Engineer: What surface does this minibinder cover, and what are the starting contacts? The target is ribosomal protein S8 from Histionidae.

Target sequence: MTQIQSIQSLMSNIKQGQKNNLLSVDIIYSKLNFDILNVLYEEGYIRDFEKKTNKKNQDIINVRLKYYNNTSAIKNIQRVINQHISLKLLNQIDLGLVTYILSTSKGIFSGKEAKRLNLGGTVLLIIW

Starting binder, 64 residues: MASRRELIKKARKFLRSYFPDDVLAEFTDDVLYIVARRAFAQQVGKDADEEAFEDFLERLADED

Co-folded model of the target and the binder:
Amino acid sequence: MTQIQSIQSLMSNIKQGQKNNLLSVDIIYSKLNFDILNVLYEEGYIRDFEKKTNKKNQDIINVRLKYYNNTSAIKNIQRVINQHISLKLLNQIDLGLVTYILSTSKGIFSGKEAKRLNLGGTVLLIIW
Amino acid sequence: MASRRELIKKARKFLRSYFPDDVLAEFTDDVLYIVARRAFAQQVGKDADEEAFEDFLERLADED
Repeated sequence: MTQIQSIQSLMSNIKQGQKNNLLSVDIIYSKLNFDILNVLYEEGYIRDFEKKTNKKNQDIINVRLKYYNNTSAIKNIQRVINQHISLKLLNQIDLGLVTYILSTSKGIFSGKEAKRLNLGGTVLLIIW
Repeated sequence: MASRRELIKKARKFLRSYFPDDVLAEFTDDVLYIVARRAFAQQVGKDADEEAFEDFLERLADED
């Protein structure tokens, strides 16, 4: 599964699950999706996630969705391409307006975490 | 009414009150628009739909 297909599958499954008010959704496992979900968990967008095997012996991630007062914790996820955020830019933008998920030389981090680690990177997703 | 190019131009003008020009120059148009809409939502104190944001941007054009 390509990086683009992996991210698009994650976005689609989460959006559909929230639209249908599901407690959880299953996403095909990839290292990239696991790392993205860890950022979502740390930022408080999902309740939990767990790698497991479905009944077809495929590796999946079960994602427990989070809701507040009948609204989803995630209002939107948008795929971003061609956006690089330098450390200089990261220090100047308001990281509270949206959550950036960055691909950096050290792995996948939120904008807040990347700033703390003094790392710039390429934006994969914007969440709010 | 306004084209996407015009809306992006107005969104950039709006964001000048939040960020210096060298920061704004590093955003792609897509990200700039997202950030502007989120800044507008924060300013009005609630999530604003696309139509309300576009109306706001159209009123900003008087300074061109």

Analyst: It covers a largely nonpolar patch of strands, loops and a helix. Binder Phe19, Val23, Glu26 and Phe27 sit around target Leu89, Gln92 and Ile93, while binder Asp22 forms a salt bridge with target Lys88. Binder Glu26 and Thr28 hydrogen-bond to target Gln83. The binder's third helix crosses target Val80, Ile126, Trp128 and Leu97. All structures and outcomes here are computed predictions, unconfirmed by experiment.

Engineer: The first step changes valine 23 to phenylalanine in the binder's second helix and threonine 28 to leucine in the following loop. What happens?

Analyst: The pair is strongly disfavored by the calculation. Val23 rests against target Leu89 and Gln92, and Thr28 hydrogen-bonds to target Gln83, but the variant has no reliable placement. Either added bulk or the lost hydroxyl could be responsible.

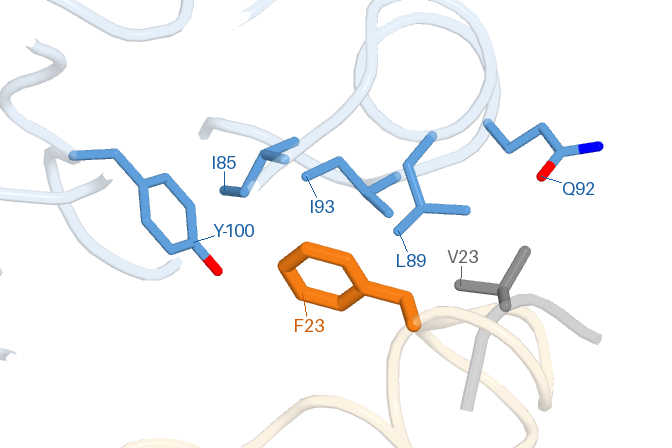
Valine 23 to phenylalanine near target Leu89 and Gln92, with the old side chain gray, the new one orange and target residues blue. In every panel, a dashed line is a polar contact in that particular model; the description keeps to bonds found in a majority of the models.

Engineer: What about arginine 37 to tryptophan, in the third helix?

Analyst: Predicted affinity rises, making this the incumbent, the design that subsequent substitutions build on. The arginine has no stable contact, whereas tryptophan lies against target Trp128. The two aromatic side chains probably bury additional nonpolar surface.

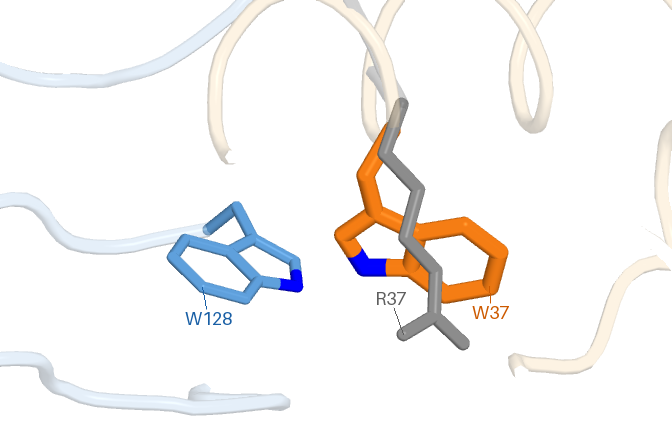
Arginine 37 to tryptophan, beside target Trp128.

Engineer: And valine 31 to leucine, earlier in that helix?

Analyst: Predicted affinity falls. Valine nestles among target Val80, Gln83 and Ile126; leucine trades Val80 for Tyr100. Binder Phe27 gains target Leu89, but binder Ile34 loses target Ile126, suggesting that the longer side chain disturbs neighboring packing.

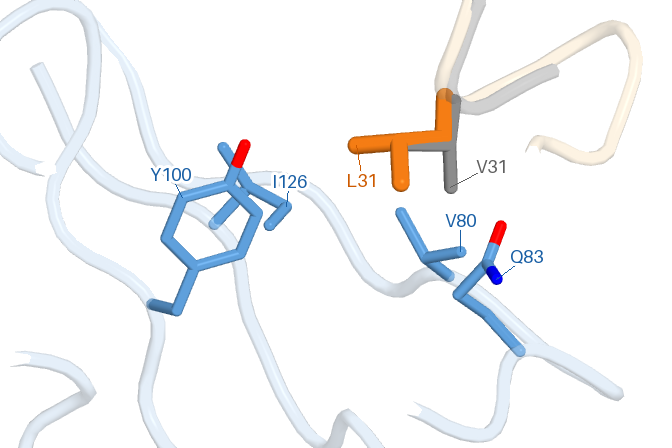
Valine 31 to leucine, among target Val80, Gln83, Tyr100 and Ile126.

Engineer: How does aspartate 22 to asparagine fare, in the second helix?

Analyst: Predicted affinity is essentially unchanged. In the incumbent, Asp22 no longer holds a steady salt bridge, and asparagine only grazes target Gln92, so the charge seems dispensable.

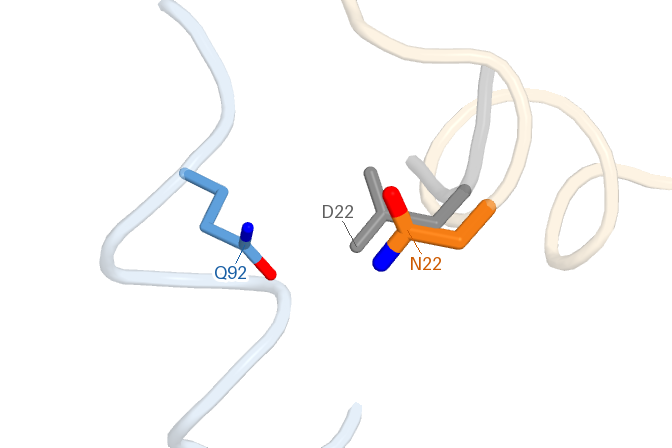
Aspartate 22 to asparagine, near target Gln92.

Engineer: What follows from phenylalanine 27 to glutamine, in the loop before the third helix?

Analyst: Predicted affinity decreases sharply. The ring leans on target Ile93, and with glutamine the binder cannot be placed with confidence. A flexible polar amide may be a poor replacement against this hydrophobic surface.

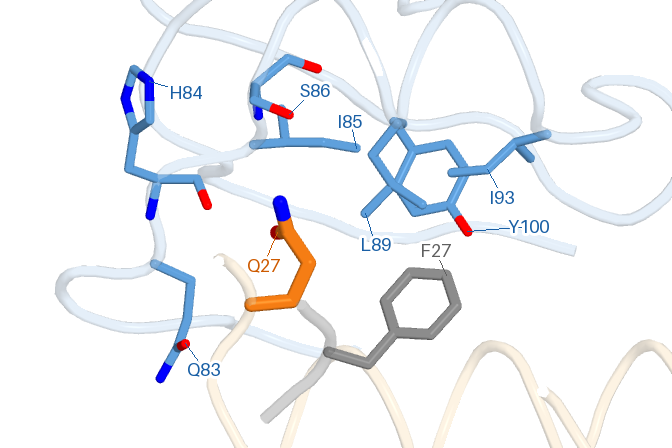
Phenylalanine 27 to glutamine, near target Leu89, Ile93 and Tyr100.

Engineer: Suppose the substitution is valine 31 to tyrosine.

Analyst: That is predicted to bind far worse, with no dependable bound arrangement. The space valine fills between target Val80, Gln83 and Ile126 is probably too small for an aromatic ring.

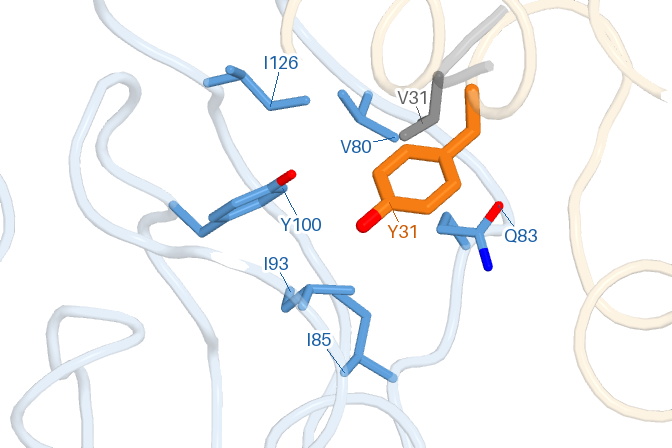
Valine 31 to tyrosine, among target Val80, Gln83, Tyr100 and Ile126.

Engineer: And glutamine 42 to lysine, farther along the third helix?

Analyst: Predicted affinity holds about level, so glutamine stays. It rests on target Leu97, while lysine only brushes Leu97 and Asp94. The added positive charge makes no salt bridge with that aspartate.

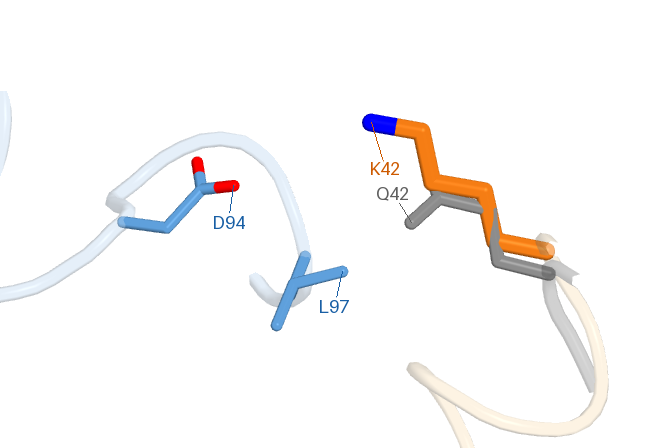
Glutamine 42 to lysine, near target Asp94 and Leu97.

Engineer: What does aspartate 22 to isoleucine do?

Analyst: It is disfavored by the calculation. Aspartate has no steady partner and isoleucine scarcely reaches target Lys88, so the contacts do not explain the decline.

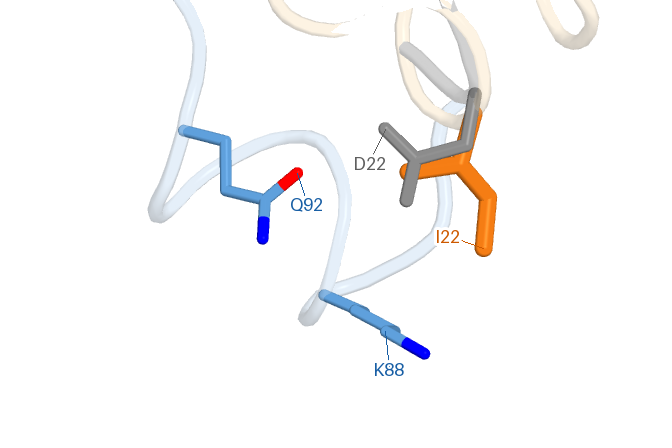
Aspartate 22 to isoleucine, near target Lys88 and Gln92.

Engineer: How about glutamate 26 to phenylalanine, also in the second helix?

Analyst: Predicted affinity falls steeply. Glutamate lies against target Leu89, and its backbone hydrogen-bonds to target Gln83. The variant's placement is uncertain; a rigid ring might not fit where the backbone must sit to make that bond.

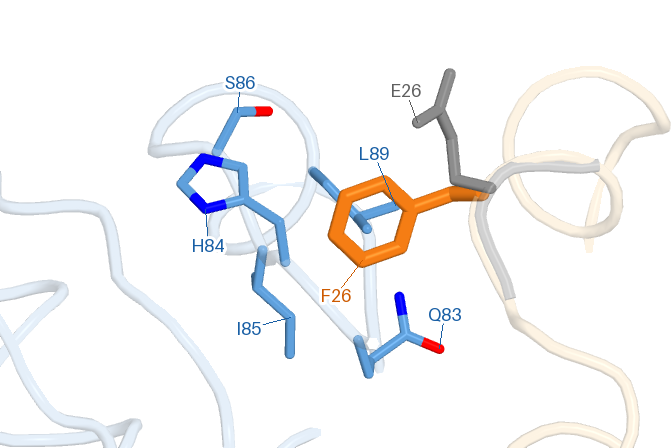
Glutamate 26 to phenylalanine, overlaid on the earlier design's pose, near target Gln83 and Leu89.

Engineer: Take arginine 38 to methionine, in the third helix.

Analyst: The calculation strongly disfavors it. Arginine contacts target Val98 and Trp128, and the variant finds no convincing position. Methionine would ordinarily suit such nonpolar neighbors, so the contacts leave this unexplained.

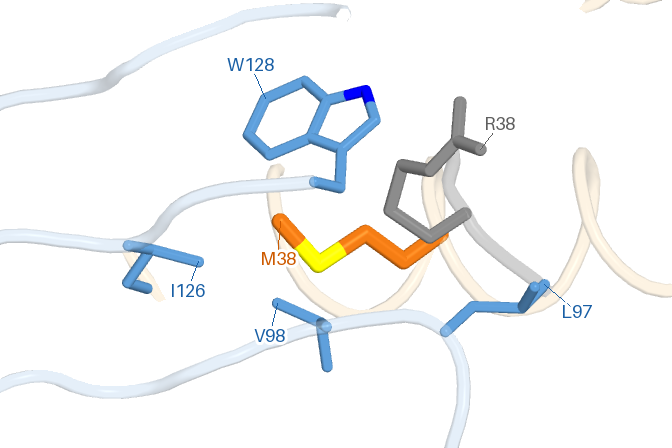
Arginine 38 to methionine, near target Leu97, Val98 and Trp128.

Engineer: What about valine 31 to isoleucine?

Analyst: It is predicted to bind much worse. Just one extra carbon replaces valine's fit against target Val80, Gln83 and Ile126 with an unreliable placement. Together with leucine and tyrosine, this suggests a tight size limit.

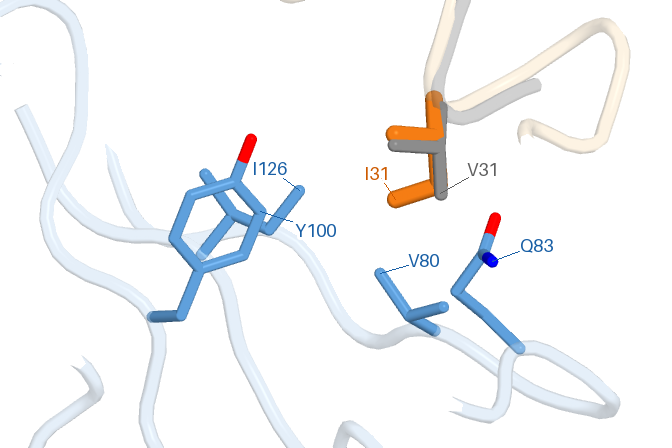
Valine 31 to isoleucine, among target Val80, Gln83, Tyr100 and Ile126.

Engineer: This step pairs aspartate 30 to glutamine with glutamine 42 to arginine, both in the third helix. What results?

Analyst: Predicted affinity increases, and both join the incumbent. Asp30 has no lasting contact, while Gln30 hydrogen-bonds to the backbone of target Arg79 and meets Val80. Binder Arg42 keeps the packing with target Leu97 and adds a salt bridge to Asp94. Either substitution, or both, could supply the gain.

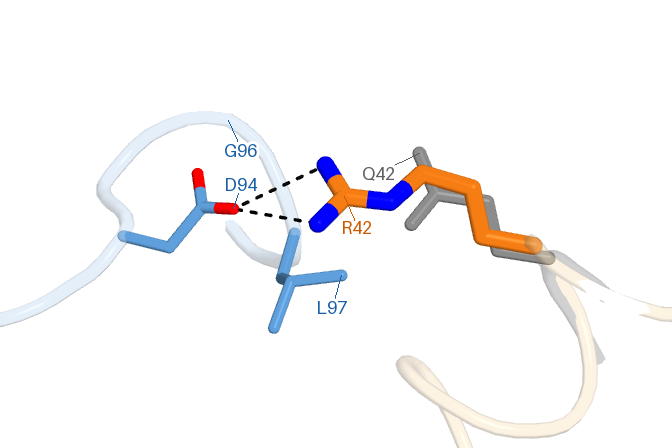
Glutamine 42 to arginine, near target Asp94, Gly96 and Leu97.

Engineer: And arginine 38 to glycine?

Analyst: It is favored by the calculation and carried forward. Arginine sits against target Leu97, Val98 and Trp128, whereas glycine only skims the latter two. Binder Tyr18 and Phe19 now reach target Leu97, and binder Gln30 adds a hydrogen bond to the backbone of target Ile81. Binder Phe27 loses its packing with target Ile93, and binder Arg42 loses its salt bridge. Although glycine usually destabilizes helices, removing this side chain may let the surrounding surfaces settle together.

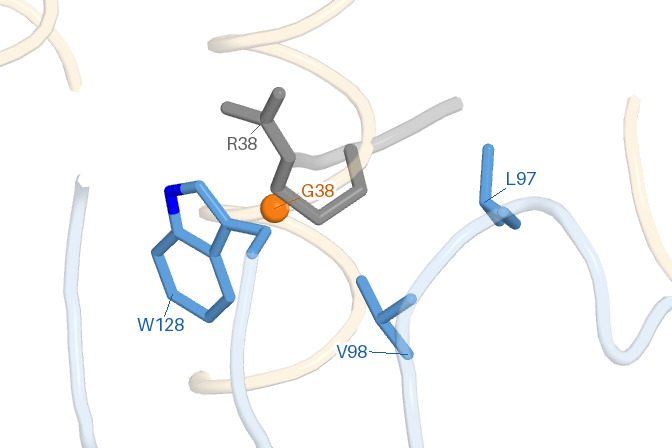
Arginine 38 to glycine, near target Leu97, Val98 and Trp128.

Engineer: What of phenylalanine 19 to tyrosine with phenylalanine 27 to histidine, both in loops?

Analyst: Predicted affinity hardly moves, and the incumbent stands. Phe19 contacts target Ile93 and Leu97; tyrosine contacts Ile93 and Asp94, hydrogen-bonding to the latter's backbone. Either ring at binder position 27 touches the target only lightly. Binder Val23 and Val35 lose target Leu89 and Tyr100, respectively, so gains and losses may cancel.

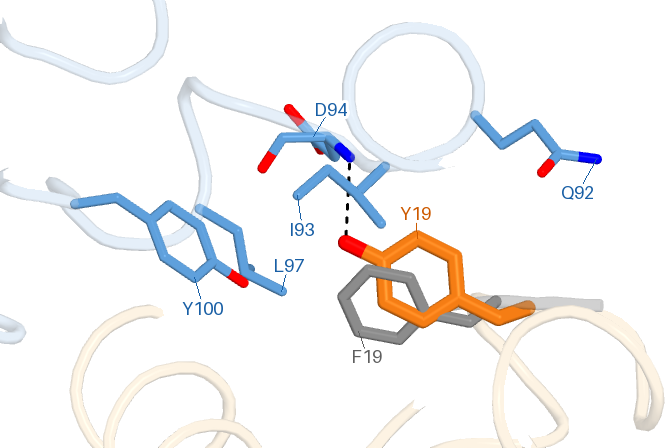
Phenylalanine 19 to tyrosine, near target Ile93, Asp94 and Leu97.

Engineer: How does aspartate 22 to isoleucine fare alongside arginine 42 to histidine?

Analyst: The pair is predicted to bind about equally well, and neither is kept. Asp22 grazes target Gln92, and isoleucine also grazes Leu89. Histidine preserves packing with target Leu97 but lacks arginine's hydrogen bonds to the Gly96 and Leu97 backbone. Binder Phe27 regains target Ile93, perhaps compensating.

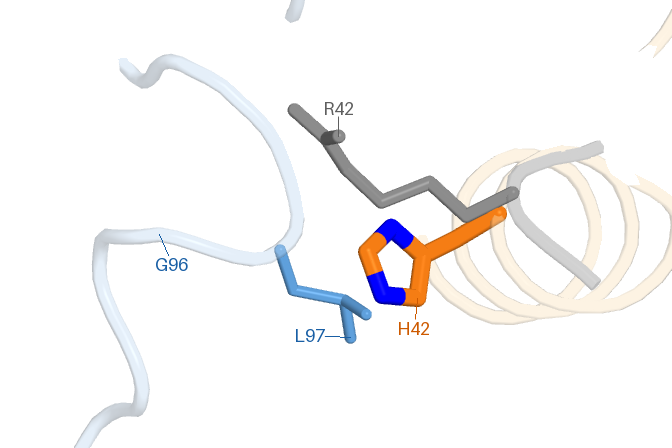
Arginine 42 to histidine, beside target Gly96 and Leu97.

Engineer: And arginine 42 to alanine?

Analyst: Predicted affinity falls greatly, leaving no trustworthy placement. Alanine is probably too short to replace arginine's packing and backbone hydrogen bonds at target Gly96 and Leu97. Since the histidine variant manages without those bonds, reaching Leu97 may matter more.

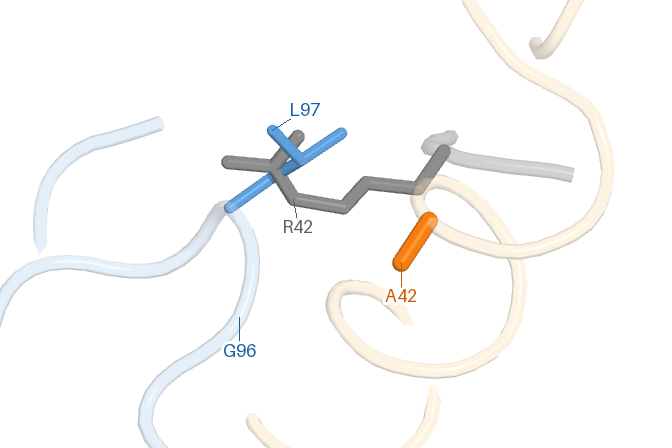
Arginine 42 to alanine, beside target Gly96 and Leu97.

Engineer: What happens with phenylalanine 19 to lysine plus valine 23 to isoleucine?

Analyst: The pair is heavily disfavored by the calculation, and the binder shifts. Lysine abandons target Ile93 and Leu97 to hydrogen-bond with Gln92, while isoleucine adds target Lys88 to valine's contacts. Despite some gains elsewhere, binder Tyr18, Gln30 and Ile34 lose target Leu97, Ile81 and Gln78, respectively. Losing the aromatic cover is a plausible cause, but neither substitution is isolated.

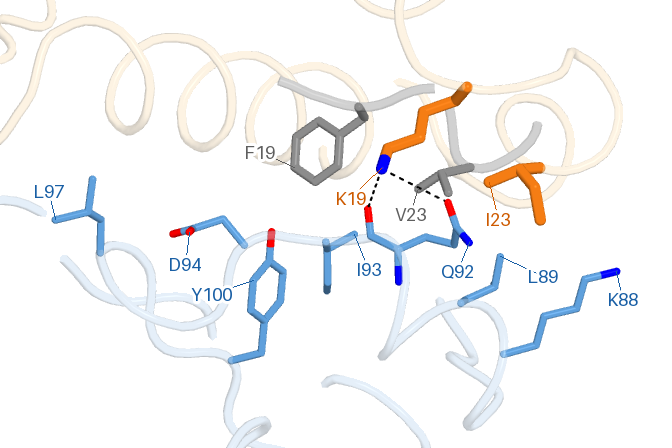
Valine 23 to isoleucine and phenylalanine 19 to lysine, near target Lys88, Leu89, Gln92, Ile93 and Leu97.

Engineer: Consider glutamine 30 to aspartate with glycine 38 to phenylalanine.

Analyst: Predicted affinity decreases markedly, with no credible bound position. Aspartate lacks the amide that bonds to the backbone of target Arg79 and Ile81, and phenylalanine may crowd target Val98 and Trp128, which glycine just brushes. Earlier designs dock with Asp30, which casts suspicion on the ring without proving it responsible.

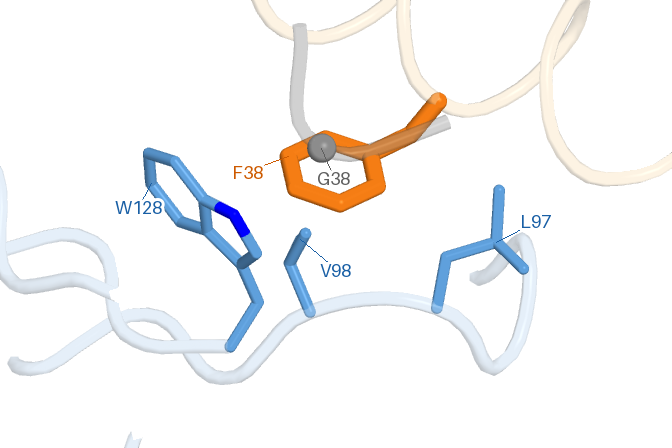
Glycine 38 to phenylalanine, near target Leu97, Val98 and Trp128.

Engineer: What about glutamine 30 to lysine?

Analyst: It is predicted to bind worse. Glutamine's hydrogen bonds to the backbone of target Arg79 and Ile81 give way to a glancing contact with Arg79. An amide can both donate and accept hydrogen bonds, which probably suits exposed backbone better than lysine's amine.

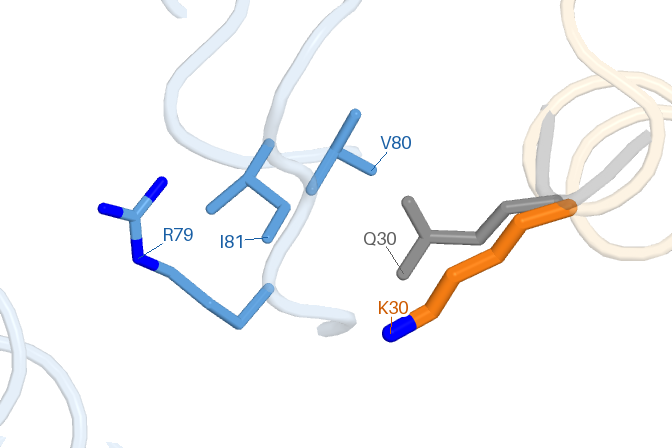
Glutamine 30 to lysine, near target Arg79, Val80 and Ile81.

Engineer: Which design comes out best overall?

Analyst: The one combining aspartate 30 to glutamine, arginine 37 to tryptophan, arginine 38 to glycine and glutamine 42 to arginine. It is predicted to bind far better than the start, with a confidently modelled interface.

Final sequence: MASRRELIKKARKFLRSYFPDDVLAEFTDQVLYIVAWGAFARQVGKDADEEAFEDFLERLADED

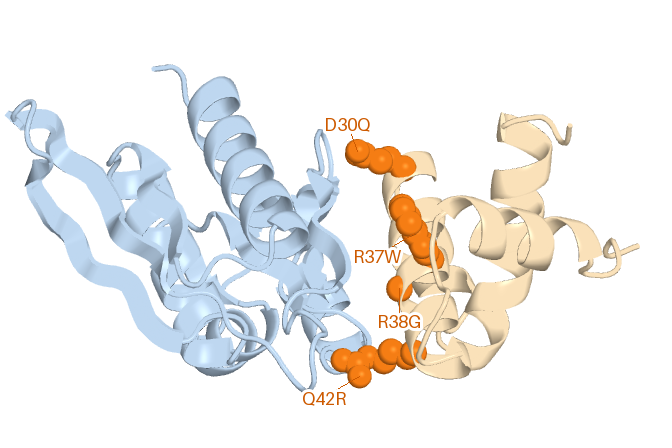
The whole final complex, with the target pale blue, the binder pale orange and side chains that differ from the start as orange spheres.

Engineer: So what does this target want from a binder?

Analyst: The predictions favor closely fitted nonpolar packing bordered by hydrogen bonds. On the binder's third helix, that means valine at 31 against target Val80 and Ile126, tryptophan at 37 against target Trp128, and glycine at 38. They favor an amide at binder position 30 for the target backbone, and a side chain at 42 long enough to reach target Leu97, such as arginine. Outside that helix, they favor keeping rings at binder positions 19 and 27 near target Ile93, and binder Glu26 and Thr28 at target Gln83, though the evidence for 19 and 28 comes from paired substitutions. Binder position 22 offers no gain among the residues tried. The calculation most clearly disfavors enlarging the binder's Val31, or giving it phenylalanine at 26, glutamine at 27, methionine at 38 or alanine at 42.